User: What is the target, and where does the binder sit on it?
Target: MTDRIVVVGAALYDDGRLLAARRSAPEELAGRWELPGGKVEPGERGEDALVRELREELGVEAEPLARVPGEFDLGRGYVMRVWRARLLAGEPKPLEDHDELRWLGPGDLWTVDWLPGDIPAIHALTES
Starting nanobody: EVQLVESGGGLVQAGGSLRLSCVASGITIENHQLAWYRQPPGNERDWVATIFEDLTYYADSVKGRFTVSRDNAKNTLYLQMNSLEPEDTATYYCWDAAAQIWGQGTLVTVSS

Backbone model:
């Protein structure tokens, strides 16, 4: 039995564009890009964690939609589960551990330097 | 000075093959996320392929026909294009996501 820490990642869309967030901390992650999100708390549903994390990190309201099939190994005992989500309200701002946000169109998904752990999730988004 | 320079483009008949090269200078591309893009005449730039370490990813339209690779010793990214179709006509660009730079492009024209 593997004791894994679950992280949710948001494939957050607005007008067909995906939100990417560049890490500012910690130093080993800084300057690379990820899907925004965070840890699922005890007793919390993944969809609820997603909504909470997007409020905390970006200051937005979002609606979780379909889950991207599978889990994405982030290393160090972390696993990411990804939901597609739709922006409902607010303009994203980097409120915590990010220093830049970018809306990526379908043709731009590979223009940012993704964290290695996120790459399989980005690829999965292009297949569905 | 940092730059990426593509070469190997040209005119080819449908069903033919071309190999594109992208030579980097002023940076080392080892361990970078690298990609090929293409821009068909009068259209937006489309993603073609990405390589990171030993992992490769392809757009559905080129999967099985195109192969991305690199030679770290020559600091060069390659795109092998087989079974070319007229729809593959475009200017092809290499992109280094870590360095955030584009090459200048090389034109590929596929005639029927």
């Amino acid at each position: 039995m593997t004791d894994r820490i679950v992280v949710v990642g948001a494939a957050l869309y607005d007008d067909g564009r995906l939100l990417a967030a560049r890490r500012s901390a910690p130093e080993e992650l800084a300057g690379r890009w990820e899907l925004p999100g965070g840890k699922v708390e005890p007793g919390e549903r993944g969809e609820d964690a997603l909504v909470r994390e997007l409020r905390e990190e970006l200051g937005v309201e979002a609606e979780p939609l379909a889950r991207v099939p599978g889990e994405f190994d982030l290393g160090r005992g972390y696993v990411m589960r990804v939901w597609r989500a739709r922006l409902l309200a607010g303009e994203p701002k980097p409120l915590e551990d990010h220093d830049e946000l970018r809306w990526l169109g379908p043709g731009d998904l590979w223009t940012v330097d993704w964290l290695p752990g996120d790459i399989p999730a980005i690829h999965a988004l292009t297949e569905s | 000075e940092v730059q990426l320079v593509e070469s190997g483009g040209g005119l080819v008949q449908a069903g033919g093959s071309l190999r594109l090269s992208c030579v980097a200078s002023g940076i080392t591309i080892e361990n970078h996320q690298l990609a090929w893009y293409r821009q068909p005449p009068g259209n937006e730039r489309d993603w073609v392929a990405t390589i990171f370490e030993d992992l490769t990813y392809y757009a559905d339209s080129v999967k099985g026909r195109f192969t991305v690779s690199r030679d770290n010793a020559k600091n060069t990214l390659y795109l092998q294009m087989n079974s070319l179709e007229p729809e593959d006509t475009a200017t092809y660009y290499c992109w280094d996501a870590a360095a955030q730079i584009w090459g200048q492009g090389t034109l590929v024209t596929v005639s029927s």

Reply: The target is 8-oxo-dGTP diphosphatase, an enzyme that breaks down an oxidized nucleotide. The nanobody sits on the target's W110–W114 loop and a neighboring helical stretch bearing P116, I119 and H123. All structures and binding effects here are computed rather than measured. Numbering is sequential along each chain, with no antibody scheme.

User: The starting design is our baseline. Its A97, in CDR3, packs against target D113. What does A97D do?

Reply: The predicted effect is strongly negative, and the mutant has no reliable pose. The swap adds bulk and a negative charge beside an acidic target residue, and either could be responsible.

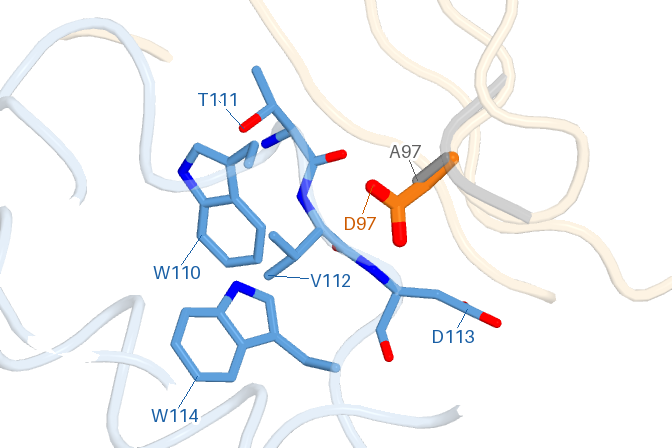
A97D laid onto the baseline pose by target W110–W114, with the old side chain gray, the new one orange and target residues blue. Here and below, any dashes link polar atoms that lie close in one sampled model; some don't hold up in repeat predictions, and the text doesn't count them.

User: Binder F52, in CDR2, lies against target P116 and I119. What about F52L?

Reply: It underperforms in silico. Leucine reaches the same residues, but probably covers them less well than a flat ring, which can stack on proline.

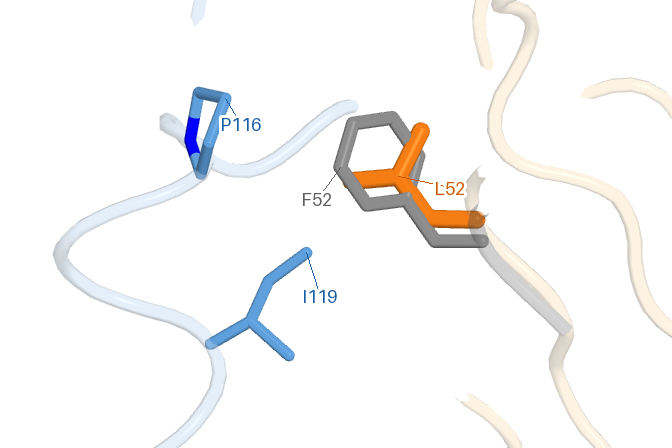
F52L with target P116 and I119.

User: In CDR1, binder Q33 hydrogen-bonds to target D113 and the W114 backbone, and touches I119. How does Q33Y fare?

Reply: It is predicted to bind far worse, with no dependable placement. A rigid ring probably cannot reproduce the bonds of glutamine's slim, flexible amide.

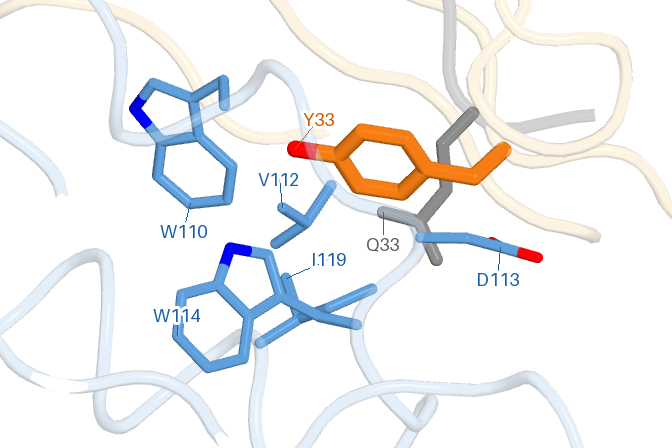
Q33Y near target D113, W114 and I119.

User: Back at the phenylalanine over target P116 and I119, what about F52I?

Reply: This mutant is expected to be a much weaker binder, though both contacts persist. Isoleucine also lacks a ring, and its branch near the backbone may fit more awkwardly than leucine's.

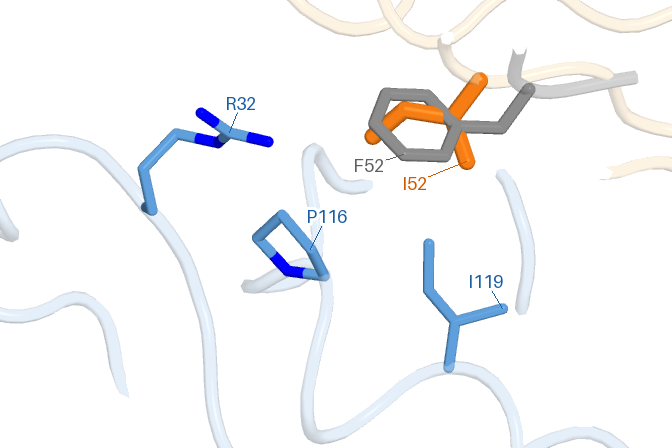
F52I with target R32, P116 and I119.

User: Binder W95, in CDR3, rests on target T111 and hydrogen-bonds to its backbone. What happens with W95S?

Reply: The swap is predicted to be very harmful, leaving the pose uncertain. Serine is probably too short to replace either the indole's surface or its hydrogen bond.

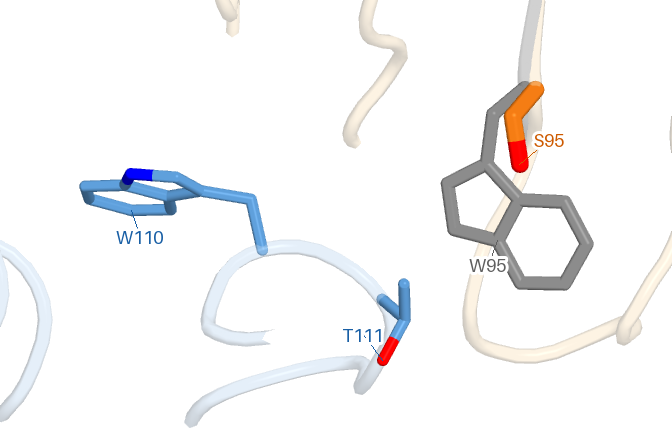
W95S laid onto the baseline pose by target W110 and T111.

User: And A97F, at the alanine against target D113?

Reply: It underperforms badly in silico, and no convincing complex emerges. This side chain is uncharged, so size alone may be enough to disrupt the fit.

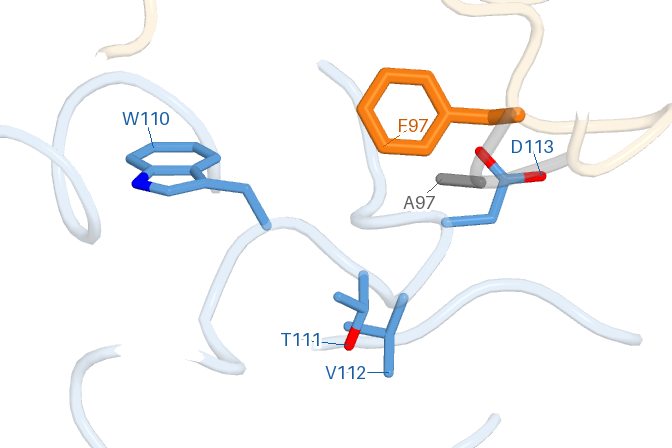
A97F beside target W110–D113.

User: Binder Y57, in CDR2, packs against target I119 and H123. What does Y57H do?

Reply: It is predicted to bind worse. Histidine touches and hydrogen-bonds to target H123 and E127, and binder Q33 gains a bond to the target's W110 backbone. However, position 57 loses I119, and the new polar contacts apparently do not repay that hydrophobic packing.

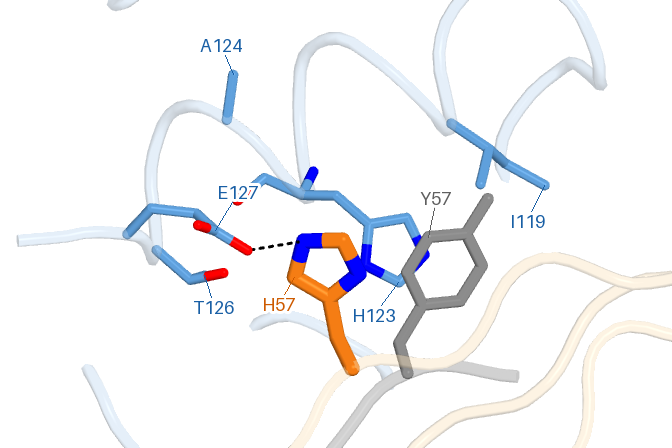
Y57H with target I119, H123 and E127.

User: What if Q33V replaces the glutamine that bonds to target D113 and W114?

Reply: The predicted effect is negative. Valine only grazes target D113, W114 and I119, although binder A97 gains contact with target V112. Losing the hydrogen bonds is the likely cost.

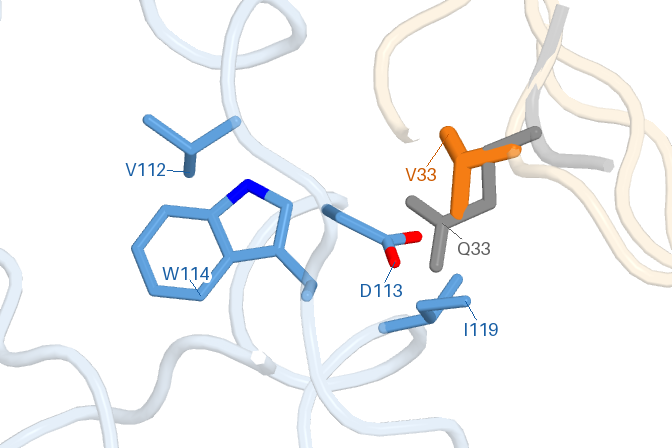
Q33V with target V112, D113, W114 and I119.

User: Binder A98, in CDR3, just brushes target D113. How about A98D?

Reply: Binding is predicted to be far worse, and the nanobody has no trustworthy pose. Repulsion between the two aspartates is a plausible cause.

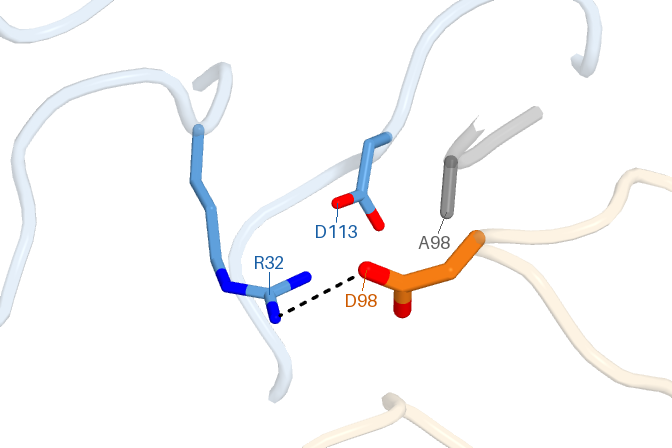
A98D near target R32 and D113.

User: What about W95Q, at the tryptophan on target T111?

Reply: It is expected to be a far weaker binder, with its position unresolved. Glutamine can donate a hydrogen bond, so the indole's shape and bulk probably matter too.

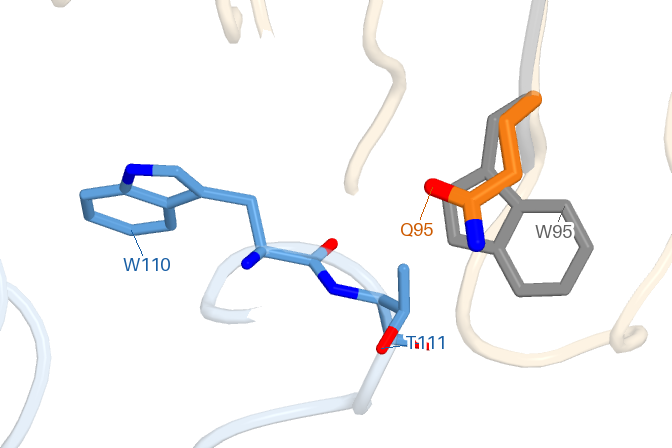
W95Q laid onto the baseline pose by target W110 and T111.

User: How does A97V change the alanine's fit against target D113?

Reply: The swap is predicted to be very harmful. Valine touches both target V112 and D113, but even its two extra methyl groups may crowd the loop.

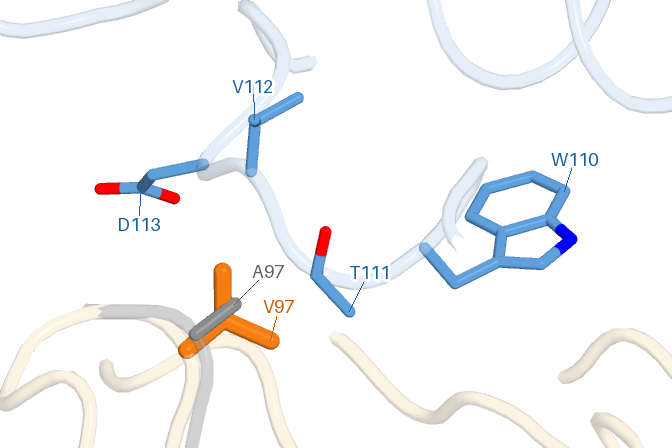
A97V beside target W110–D113.

User: And A97I, at that same contact with D113?

Reply: It falls far below the baseline in silico and yields no credible pose, consistent with a tight space.

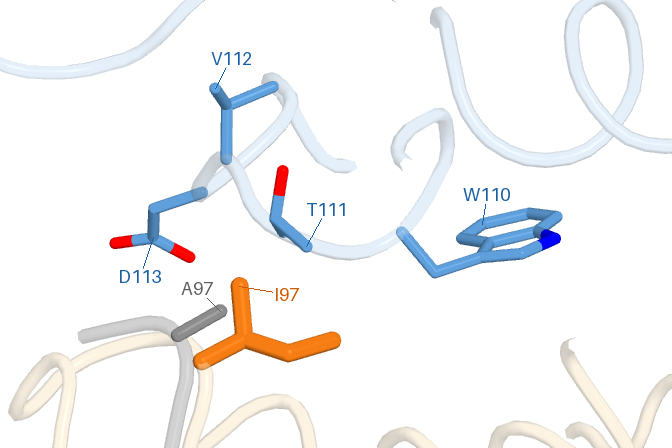
A97I beside target W110–D113.

User: What does F52Y do to the ring on target P116 and I119?

Reply: It outperforms the baseline in silico and takes its place. Tyrosine keeps the aromatic ring and both contacts. No new hydrogen bond to the target appears, so the contacts leave the hydroxyl's benefit unexplained.

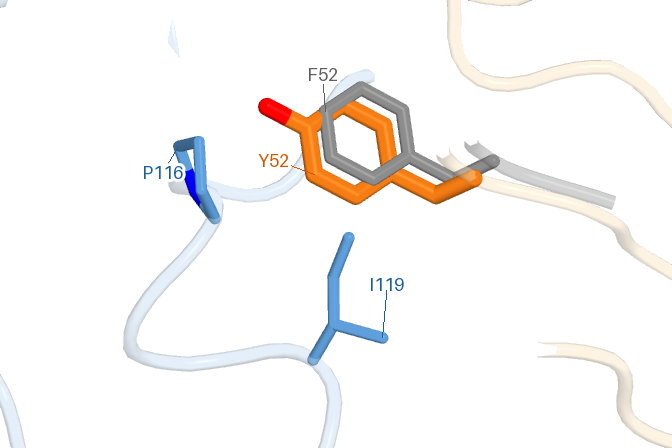
F52Y with target P116 and I119.

User: With Y52 in place, what about A97L, again facing target D113?

Reply: The predicted effect is strongly negative, with no well-defined pose. Leucine branches farther out than valine or isoleucine, yet seems too large as well.

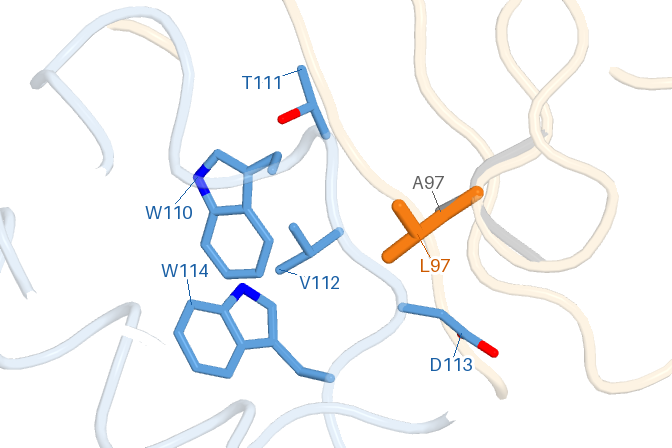
A97L laid onto the baseline pose by target W110–W114.

User: Binder T56, in CDR2, has no consistent target contact. What does T56I do?

Reply: It is predicted to be helpful and joins F52Y in the baseline. Isoleucine makes no lasting target contact either, but neighboring binder L55 now packs against target I119. The effect may be indirect, through the shape of CDR2.

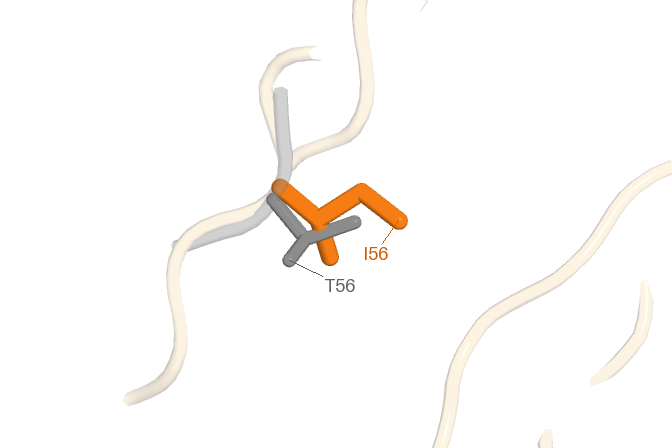
T56I, with no target residue close enough to be drawn.

User: And A98N, at the alanine that skims target D113?

Reply: It is expected to be a weaker binder, so A98 stays. Asparagine packs against D113, and binder Q33 gains packing with target W114, so the contacts do not explain the loss. The penalty is milder than aspartate's on the earlier baseline, suggesting that charge adds to a cost of size or polarity.

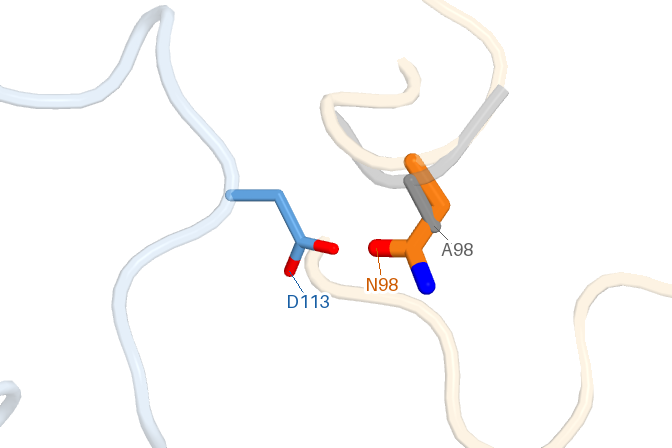
A98N with target D113.

User: Which design comes out best?

Reply: F52Y+T56I, which is predicted to bind far better than the start and has a confidently modelled interface.
Final nanobody: EVQLVESGGGLVQAGGSLRLSCVASGITIENHQLAWYRQPPGNERDWVATIYEDLIYYADSVKGRFTVSRDNAKNTLYLQMNSLEPEDTATYYCWDAAAQIWGQGTLVTVSS

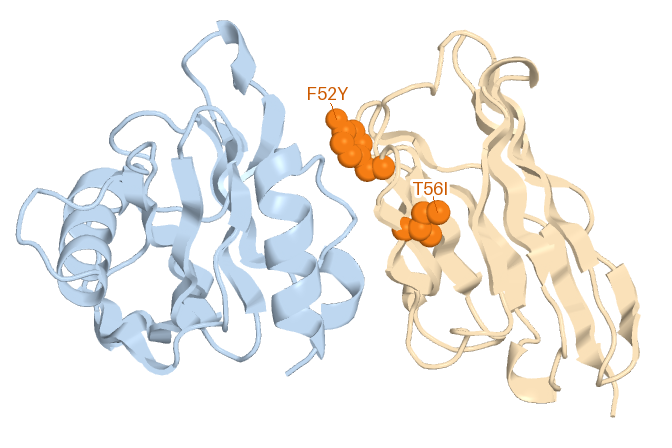
The whole final complex, with the target pale blue, the binder pale orange and the changed side chains as orange spheres.

User: What does this target want from a binder?

Reply: Along the target's loop, the predictions favor hydrogen bonds to the backbone and a close fit. Binder Q33 bonds to W114, while W95 and Q100 bond to T111, with W95 also supplying a broad ring. Binder W47 and T50 pack against target W110, though they and Q100 are untested by swaps.

On the target's helical stretch, the predictions favor aromatic and hydrophobic cover. Binder Y52 lies on P116 and I119, L55 on I119 and P120, and Y57 on I119, H123 and the loop's W110. Isoleucine at binder position 56 seems to help indirectly.

They disfavor anything larger than alanine at binder position 97, acidic side chains near target D113, and asparagine at 98. They also argue against giving up the amide at 33, the indole at 95, the aromatic ring at 52 or the I119 contact at 57, even when a swap brings new contacts.